# Mutating a nanobody against a bacterial KilA-N domain-containing protein

Target, a bacterial KilA-N domain-containing protein: MAKITVQKTDVTILKINDTDYISLTDIAKYKTTDANAVIANWLRNRMTIEYLGLWEILYNPHFKPLEFEGFKKEAGLNAFTLSPQKWIETTCAIGIISKSGRYGGTFAHKDIAFKFASWISVEFELYIVKERIDSSN

Starting nanobody, numbered sequentially along the chain: EVQLVESGGGLVQAGGSLRLSCAASGSIDSVLQVGWYRQAPGKQRVVVASIVRLDEIAYSNSVKGRFTISRDNAKNTVYLQMNSLKPEDTAVYYCWLYLEDMELYWGQGTQVTVSS

A model of the two together, with the target as the first chain:
Amino acid sequence: MAKITVQKTDVTILKINDTDYISLTDIAKYKTTDANAVIANWLRNRMTIEYLGLWEILYNPHFKPLEFEGFKKEAGLNAFTLSPQKWIETTCAIGIISKSGRYGGTFAHKDIAFKFASWISVEFELYIVKERIDSSN
Amino acid sequence: EVQLVESGGGLVQAGGSLRLSCAASGSIDSVLQVGWYRQAPGKQRVVVASIVRLDEIAYSNSVKGRFTISRDNAKNTVYLQMNSLKPEDTAVYYCWLYLEDMELYWGQGTQVTVSS
């Protein structure tokens, strides 16, 4: 395992078959102590499910299209929840991996991890805008 | 909108061969992924083979080495060459594709029956 530092946060990188996988769990810790909750919120988003599926459709011939279409239809509904493990097991996705154990977590292909980081950053920017508005009044 | 029509199914003796075709009503040059599912009697549809845009191919373990997926973009057609057929290959075979619109298109299916 290797680590990189992003904005004073150490982020774990796994290399699997010459492909870098980046810890979403470590990225989420930049924002919160409850990384699993942030990742779960991200996975409930329809745009996230569509992006994950597109990546798999482009690069993963083992991906299961019928199962993906099921999640795509359900995404964004109030009752919809999705764990990384259920996504992986149901669709045979390879863009996200789950590792159990002491140093485990959710890891993603670099393309997907950058999307997650951008989602975290946009949410952080909205928080800053809200703080400025409240402070001015 | 793209329509898909499968053909080439039928009855064949165990050990025989069939070639399935899936003709698309429009260009398949820009497809993101194409593939074949099959549905055996009383079972759910399962993946048989697929090709992604970068020409990487996957086969289910049950057909690896016996089946070959290919495509001919000039003819807007996807093929499944099925060799060394077994009774357990008996199923309705469906082709699918994803186009750049991210919509999934299915064919109507073609029956393959392998007798002992």
């Amino acid at each position: 395992m290797a680590k990189i530092t992003v904005q004073k946060t150490d982020v774990t990188i796994l290399k699997i078959n010459d492909t870098d996988y980046i810890s979403l769990t470590d990225i989420a810790k930049y924002k919160t102590t409850d990384a699993n909750a942030v990742i779960a919120n991200w996975l409930r988003n329809r745009m996230t499910i569509e992006y994950l599926g597109l990546w798999e459709i482009l690069y993963n011939p083992h991906f299961k299209p019928l199962e993906f279409e099921g999640f795509k239809k359900e995404a964004g509904l109030n009752a919809f929840t999705l764990s990384p493990q259920k996504w992986i097991e149901t669709t045979c996705a390879i863009g996200i991996i789950s590792k159990s154990g002491r140093y485990g977590g959710t890891f993603a292909h670099k393309d997907i991890a950058f999307k997650f980081a951008s989602w975290i950053s946009v949410e952080f920017e909205l928080y800053i805008v809200k703080e400025r508005i409240d402070s001015s009044n | 909108e793209v329509q898909l029509v499968e053909s080439g199914g039928g009855l064949v003796q165990a050990g025989g061969s069939l070639r399935l075709s899936c003709a698309a009503s429009g260009s398949i040059d820009s497809v993101l992924q194409v593939g074949w599912y099959r549905q055996a009697p009383g079972k759910q549809r399962v993946v048989v083979a697929s090709i992604v845009r970068l020409d990487e191919i996957a086969y289910s373990n049950s057909v690896k080495g016996r089946f070959t997926i290919s495509r001919d973009n000039a003819k807007n057609t996807v093929y499944l060459q099925m060799n060394s057929l077994k009774p357990e290959d008996t199923a309705v075979y469906y082709c699918w594709l994803y186009l750049e619109d991210m919509e999934l298109y299915w064919g109507q299916g073609t029956q393959v029956t392998v007798s002992s």

All structures and outcomes here were predicted by computer, and no binding was measured.

## Trial 1: V52W and Y98I

The calculation strongly disfavored V52W with Y98I. In the starting binder, CDR2's Val52 lay against target Leu58, Asn60 and Pro61, while CDR3's Tyr98 covered target Ile57, Pro65 and Phe68 and hydrogen-bonded to Glu69. The variant could not be placed reliably. Tryptophan may have been too bulky, and isoleucine lacked the tyrosine's ring and hydroxyl.

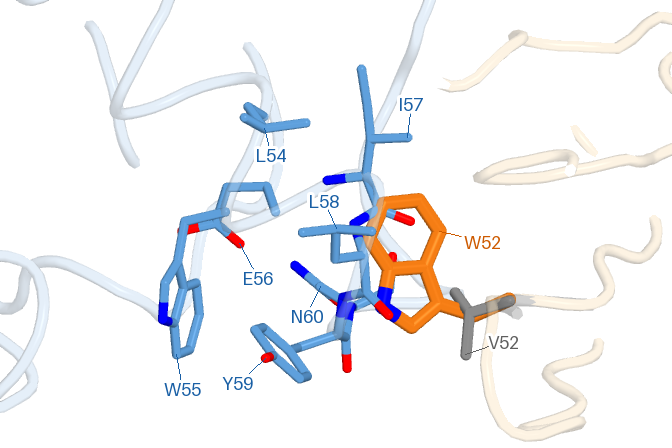
V52W overlaid on the starting pose near target Leu58, Tyr59 and Asn60, with the old side chain gray, the new one orange and target residues blue. The close-ups each come from a single predicted structure, whose polar contacts are dashed; the text goes by what most predictions agree on, which may be fewer bonds.

## Trial 2: L32Q, L54V and Y98L

Together, L32Q, L54V and Y98L were expected to hurt badly. Binder Leu32 had rested on target Ile57 and Leu58, and binder Leu54 on target Tyr59. No dependable complex emerged, perhaps because hydrophobic packing was weakened just as the bond to target Glu69 was removed.

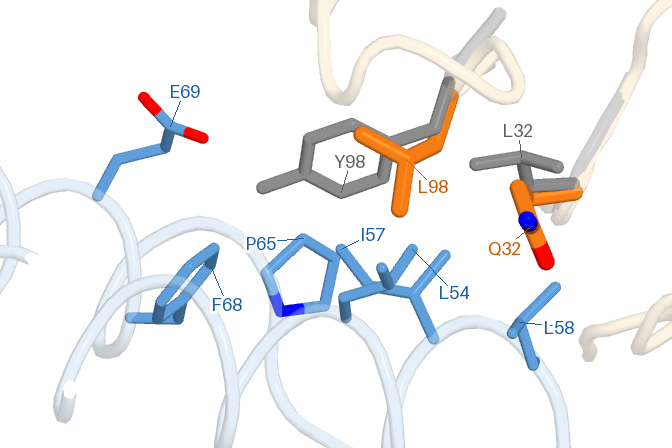
Y98L and L32Q on the starting pose, beside target Ile57, Leu58, Phe68 and Glu69.

## Trial 3: V52T and Y98H

V52T with Y98H was heavily disfavored, and its binding mode was uncertain. Threonine put a hydroxyl where valine had met target Leu58 and Pro61. Histidine kept a ring but may have been too short to reach target Glu69.

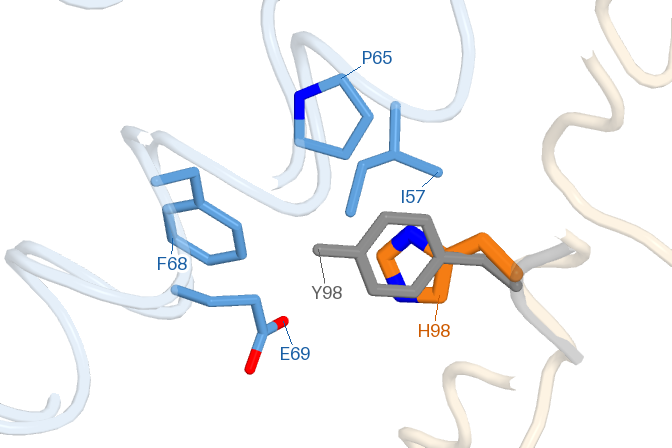
Y98H on the starting pose, among target Ile57, Pro65, Phe68 and Glu69.

## Trial 4: Q33Y and W96F

Combining Q33Y and W96F was expected to hurt greatly. Binder Gln33 had hydrogen-bonded to the target backbone at Ile57 and Asn60, and binder Trp96 had sat against target Pro65. The variant found no convincing fit; crowding at position 33 or the smaller ring at 96 could have been responsible.

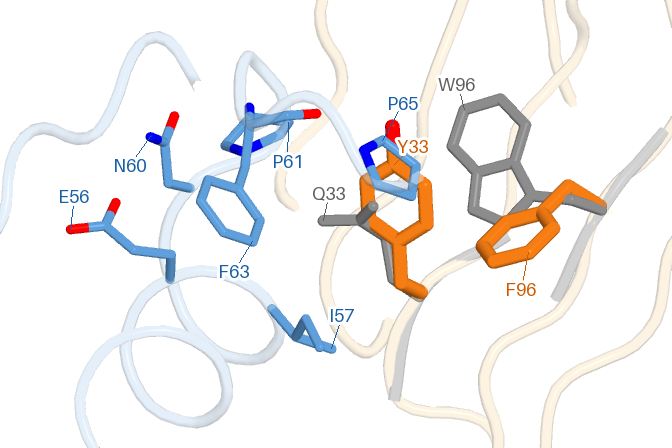
Q33Y and W96F on the starting pose, near target Ile57, Asn60 and Pro65.

## Trial 5: I57W and W96I

The calculation sharply disfavored I57W with W96I and left the binder's placement unresolved. Binder Ile57 had only grazed target Pro61. Aromatic faces pack well on proline, so losing binder Trp96 from target Pro65 was a plausible cause, though the added bulk at 57 could also have mattered.

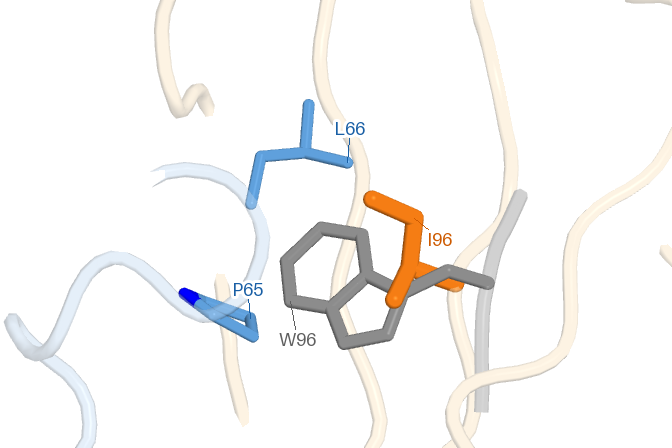
W96I beside target Pro65 and Leu66.

## Trial 6: V52I and A58G

V52I with A58G was favored, and this variant became the incumbent. Binder Ile52 kept target Pro61 and traded Leu58 and Asn60 for Tyr59, while Gly58 largely gave up alanine's packing on target Pro61 and His62. Elsewhere, binder Gln33 gained packing on target Ile57, and binder Val47 on target Lys64. A slightly larger hydrophobe beside a smaller neighbor may have let the binder settle better.

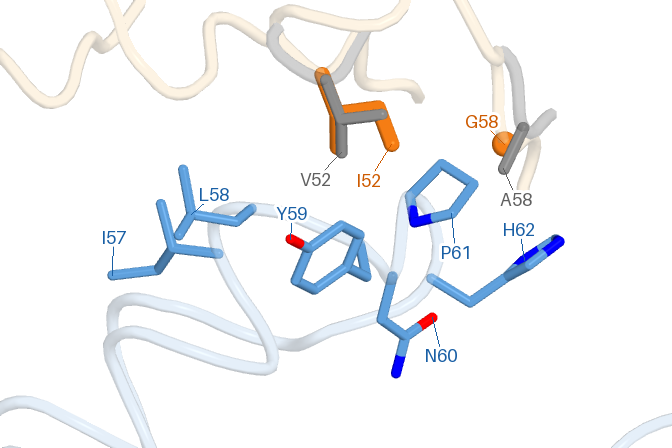
V52I and A58G with target Tyr59, Pro61 and His62.

## Trial 7: E56N, Y59F and L104V

Relative to the new incumbent, E56N, Y59F and L104V were expected to hurt. Binder Asn56 lost glutamate's faint contact with target Tyr59 and Pro61, binder Phe59 stayed marginal, and Val104 still met target Glu69. Binder Trp106 gained target Pro65, but binder Leu54 came away from target Tyr59, suggesting a looser CDR2.

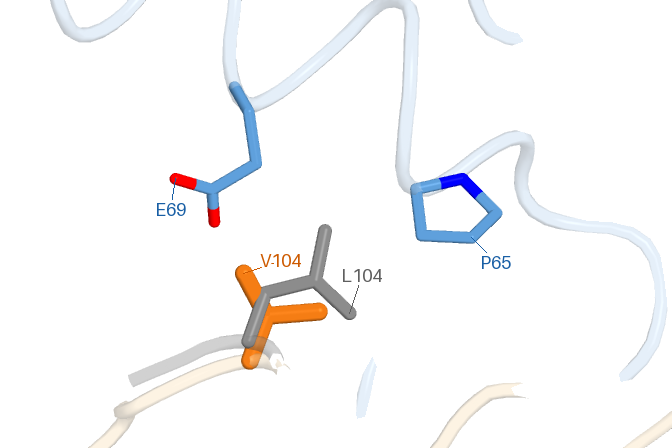
L104V next to target Pro65 and Glu69.

## Trial 8: S50M, G58Y and L104K

S50M, G58Y and L104K were strongly disfavored, with no trustworthy arrangement predicted. Methionine could not keep binder Ser50's hydrogen bond to the backbone of target Pro61, and tyrosine added bulk near target His62. Crowding there may have outweighed any attraction between binder Lys104 and target Glu69.

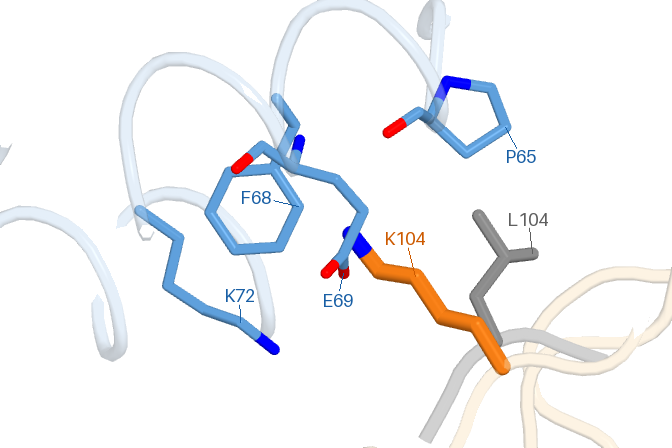
L104K on the incumbent's pose, near target Pro65, Glu69 and Lys72.

## Trial 9: V31I and Q33M

The pair V31I and Q33M was expected to help and was carried forward. Binder Gln33 had touched target Ile57 and bonded to the Asn60 backbone; Met33 instead spread across target Ile57, Pro61, Phe63 and Pro65. Binder Glu56 gained packing on target Pro61 as Ser50 lost its hydrogen bond. Flexible, nonpolar methionine probably suited this hydrophobic patch. Position 31 made no lasting contact, though an indirect contribution remained possible.

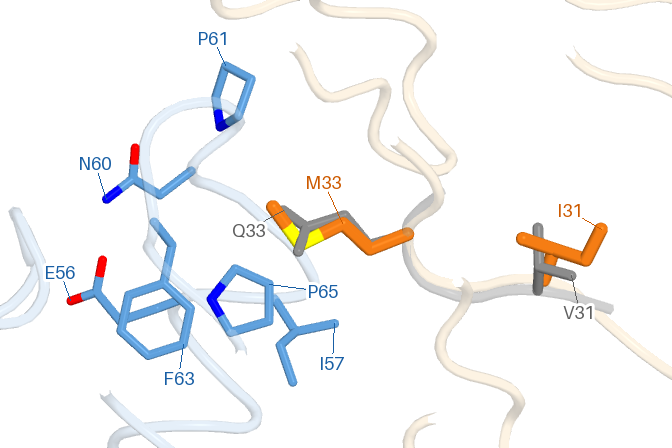
Q33M and V31I with target Ile57, Pro61, Phe63 and Pro65.

## Trial 10: S50R, R53G and L54A

The calculation disfavored S50R, R53G and L54A by a wide margin and could not seat the variant reliably. Binder Ser50 and Arg53 had only brushed the target, while Leu54 had leaned on target Tyr59. A long, charged arginine may not have fitted beside target Pro61.

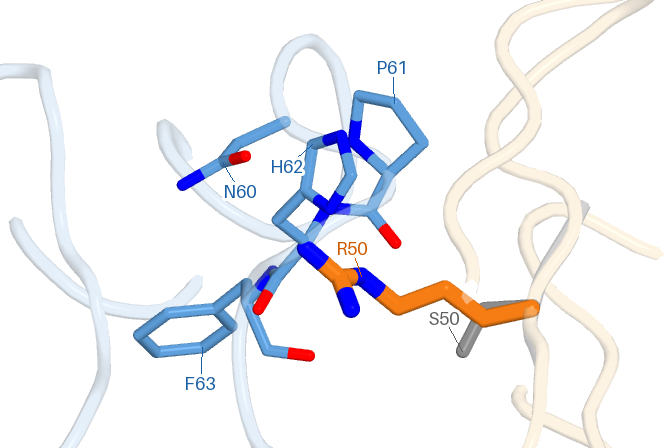
S50R on the incumbent's pose, near target Asn60, Pro61 and His62.

## Trial 11: M33V and I52T

M33V with I52T was expected to hurt severely, and no credible complex formed. Binder Met33 and Ile52 had both packed against target Pro61. Valine probably could not match methionine's reach to target Phe63 and Pro65, and threonine offered target Tyr59 less nonpolar surface.

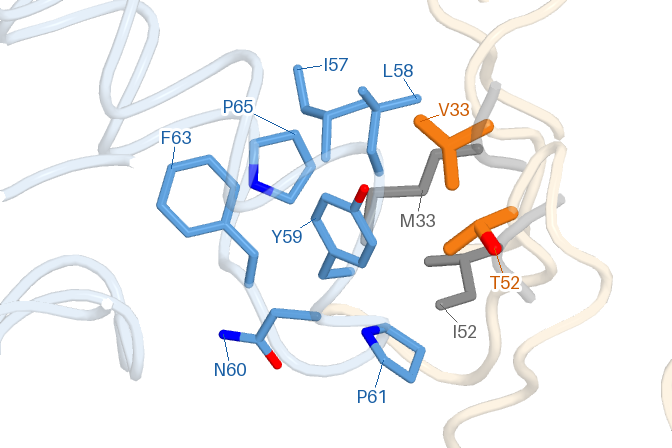
I52T and M33V with target Tyr59, Pro61, Phe63 and Pro65.

## Trial 12: L32Y, S50W and L54F

The aromatic set L32Y, S50W and L54F was heavily disfavored. The original side chains had lain against target Ile57, near Pro61 and against Tyr59, respectively. The variant's position was too uncertain to read, but the rings may have been too large for these sites.

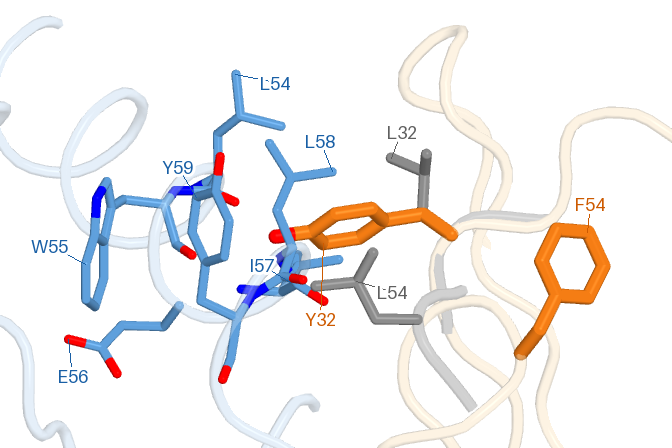
L32Y and L54F on the incumbent's pose, beside target Ile57, Leu58 and Tyr59.

## Trial 13: G58S and L104R

G58S with L104R was expected to hurt greatly, and the binder docked differently. Its Leu104 had packed on target Pro65 and Glu69, whereas Arg104 bonded to the target backbone at Ile57, Asn60, Pro61 and Phe63. Binder Ser58 merely skimmed target Tyr59. The new hydrogen bonds apparently did not compensate for leaving the earlier arrangement.

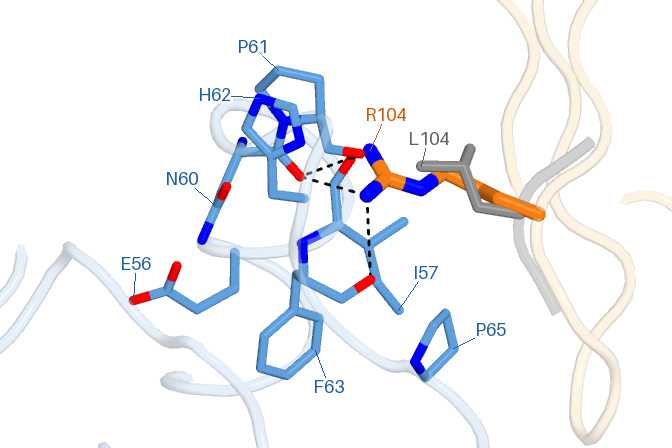
L104R near target Ile57, Asn60, Pro61 and Phe63, with the incumbent overlaid on the variant's pose.

## Trial 14: S30I, D55G and M102L

The calculation favored S30I, D55G and M102L, and all three entered the incumbent. Binder positions 30 and 55 had no stable target contact before or after. Binder Met102 had touched target Leu54 and Ile57, and Leu102 kept only the former. The contacts did not explain the gain.

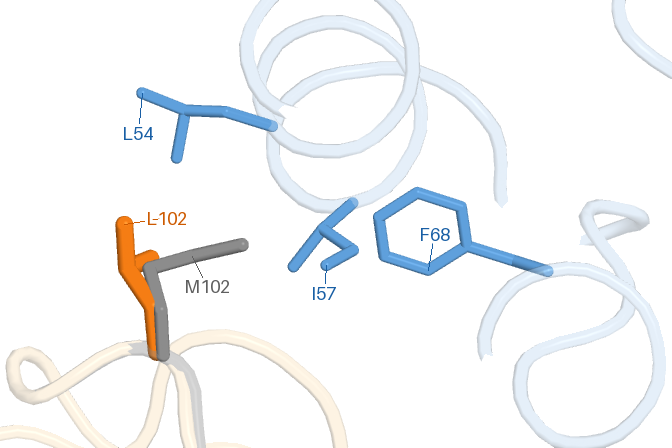
M102L beside target Leu54, Ile57 and Phe68.

## Trial 15: V34Q and E56R

V34Q with E56R was expected to make little difference, so the incumbent stayed. Binder position 34 remained out of contact, and Arg56 lay on target Pro61 as glutamate had, suggesting that charge mattered little there. A backbone hydrogen bond from binder Leu102 to target Lys72 appeared without evident benefit.

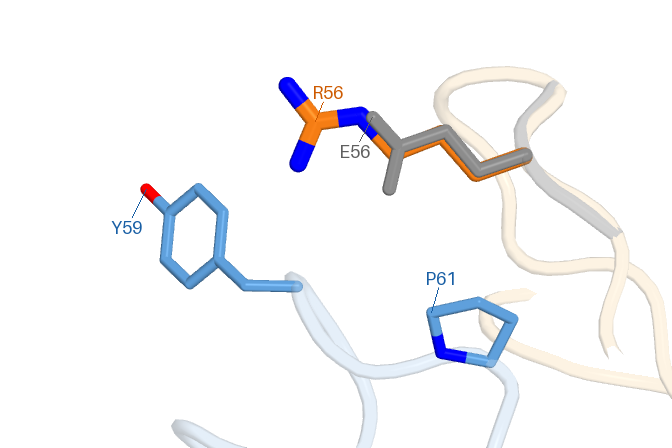
E56R with target Tyr59 and Pro61.

## Trial 16: L54I and Y98W

L54I with Y98W was disfavored. Binder Trp98 preserved the packing on target Ile57, Pro65 and Phe68, but touched Glu69 without hydrogen-bonding to it. Binder Ile54 lost leucine's contact with target Tyr59. Either loss could have accounted for the result.

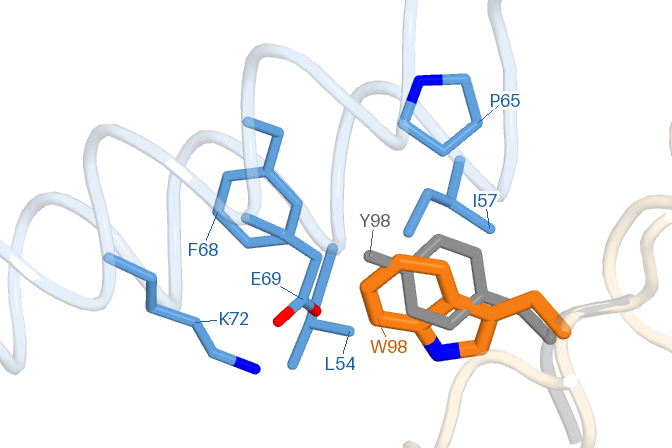
Y98W among target Ile57, Pro65, Phe68 and Glu69.

## Trial 17: D29G, L54G and E56R

The calculation was about neutral on D29G, L54G and E56R, which were not kept. Binder position 29 stayed off the interface. Gly54 lost target Tyr59, but binder Arg56 bonded to that residue's backbone, possibly compensating. Binder Tyr98 gained a hydrogen bond to target Lys72 and lost its packing on Pro65.

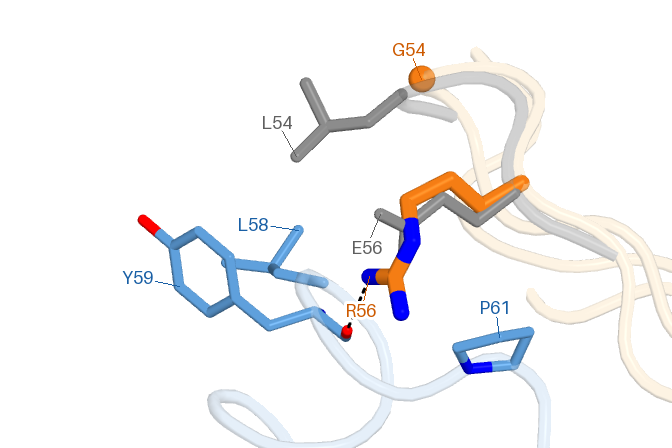
E56R and L54G near target Leu58, Tyr59 and Pro61.

## Trial 18: I28V and E56R

I28V with E56R was expected neither to help nor to hurt appreciably, and the incumbent stood. Binder position 28 had no persistent target contact, and Arg56 again rested on target Pro61. Binder Met33 lost touch with target Pro65 at no apparent cost.

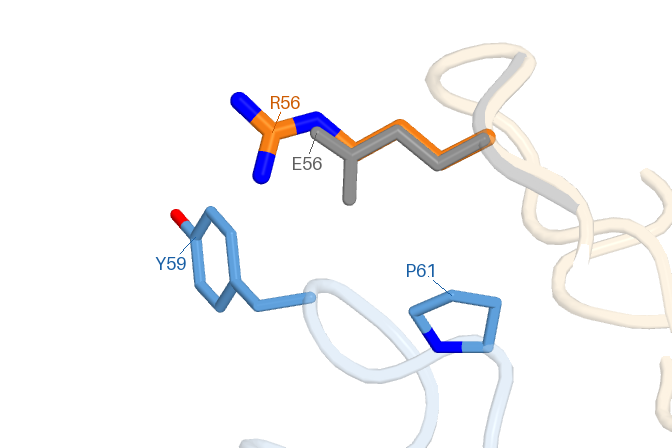
E56R beside target Tyr59 and Pro61.

## The final design and the target's preferences

The best design came from trial 14 and was strongly favored over the start. It carried S30I, V31I, Q33M, V52I, D55G, A58G and M102L.

Final sequence: EVQLVESGGGLVQAGGSLRLSCAASGSIDIILMVGWYRQAPGKQRVVVASIIRLGEIGYSNSVKGRFTISRDNAKNTVYLQMNSLKPEDTAVYYCWLYLEDLELYWGQGTQVTVSS

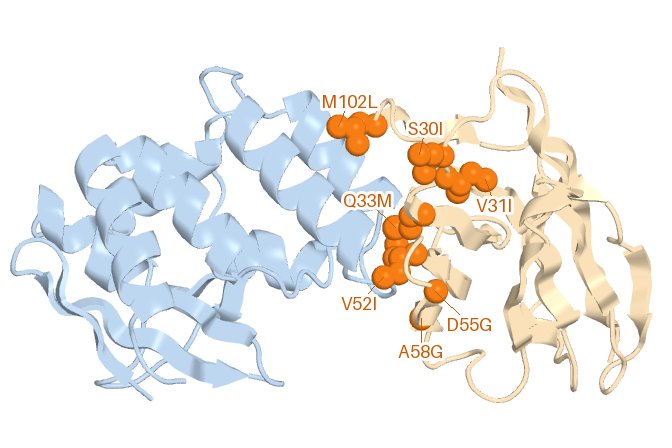
The final complex, with the target pale blue, the binder pale orange and side chains that differ from the start as orange spheres.

The predictions favored a largely hydrophobic surface over the target's Asn60 to Lys64 loop and its flanking helices. In the confidently modelled final interface, flexible binder Met33 spanned target Ile57, Pro61, Phe63 and Pro65, supported by medium-sized aliphatic residues at binder positions 32, 52, 54, 102 and 104. Binder Trp96 and Tyr98 supplied aromatic packing around target Pro65, with the tyrosine also bonding to Glu69. Framework residues Tyr37, Arg45 and Trp106 covered target Leu66 but were never varied.

The calculation disfavored every variant that replaced binder Trp96, Tyr98 or Leu104, enlarged Ser50, put threonine or tryptophan at 52, or put valine or tyrosine at 33. Because mutations always came in groups, these cautions were inferences. Overall, the predictions favored keeping the CDR3 aromatics, keeping binder positions 50 and 58 small, and meeting target Pro61 with nonpolar side chains of moderate size.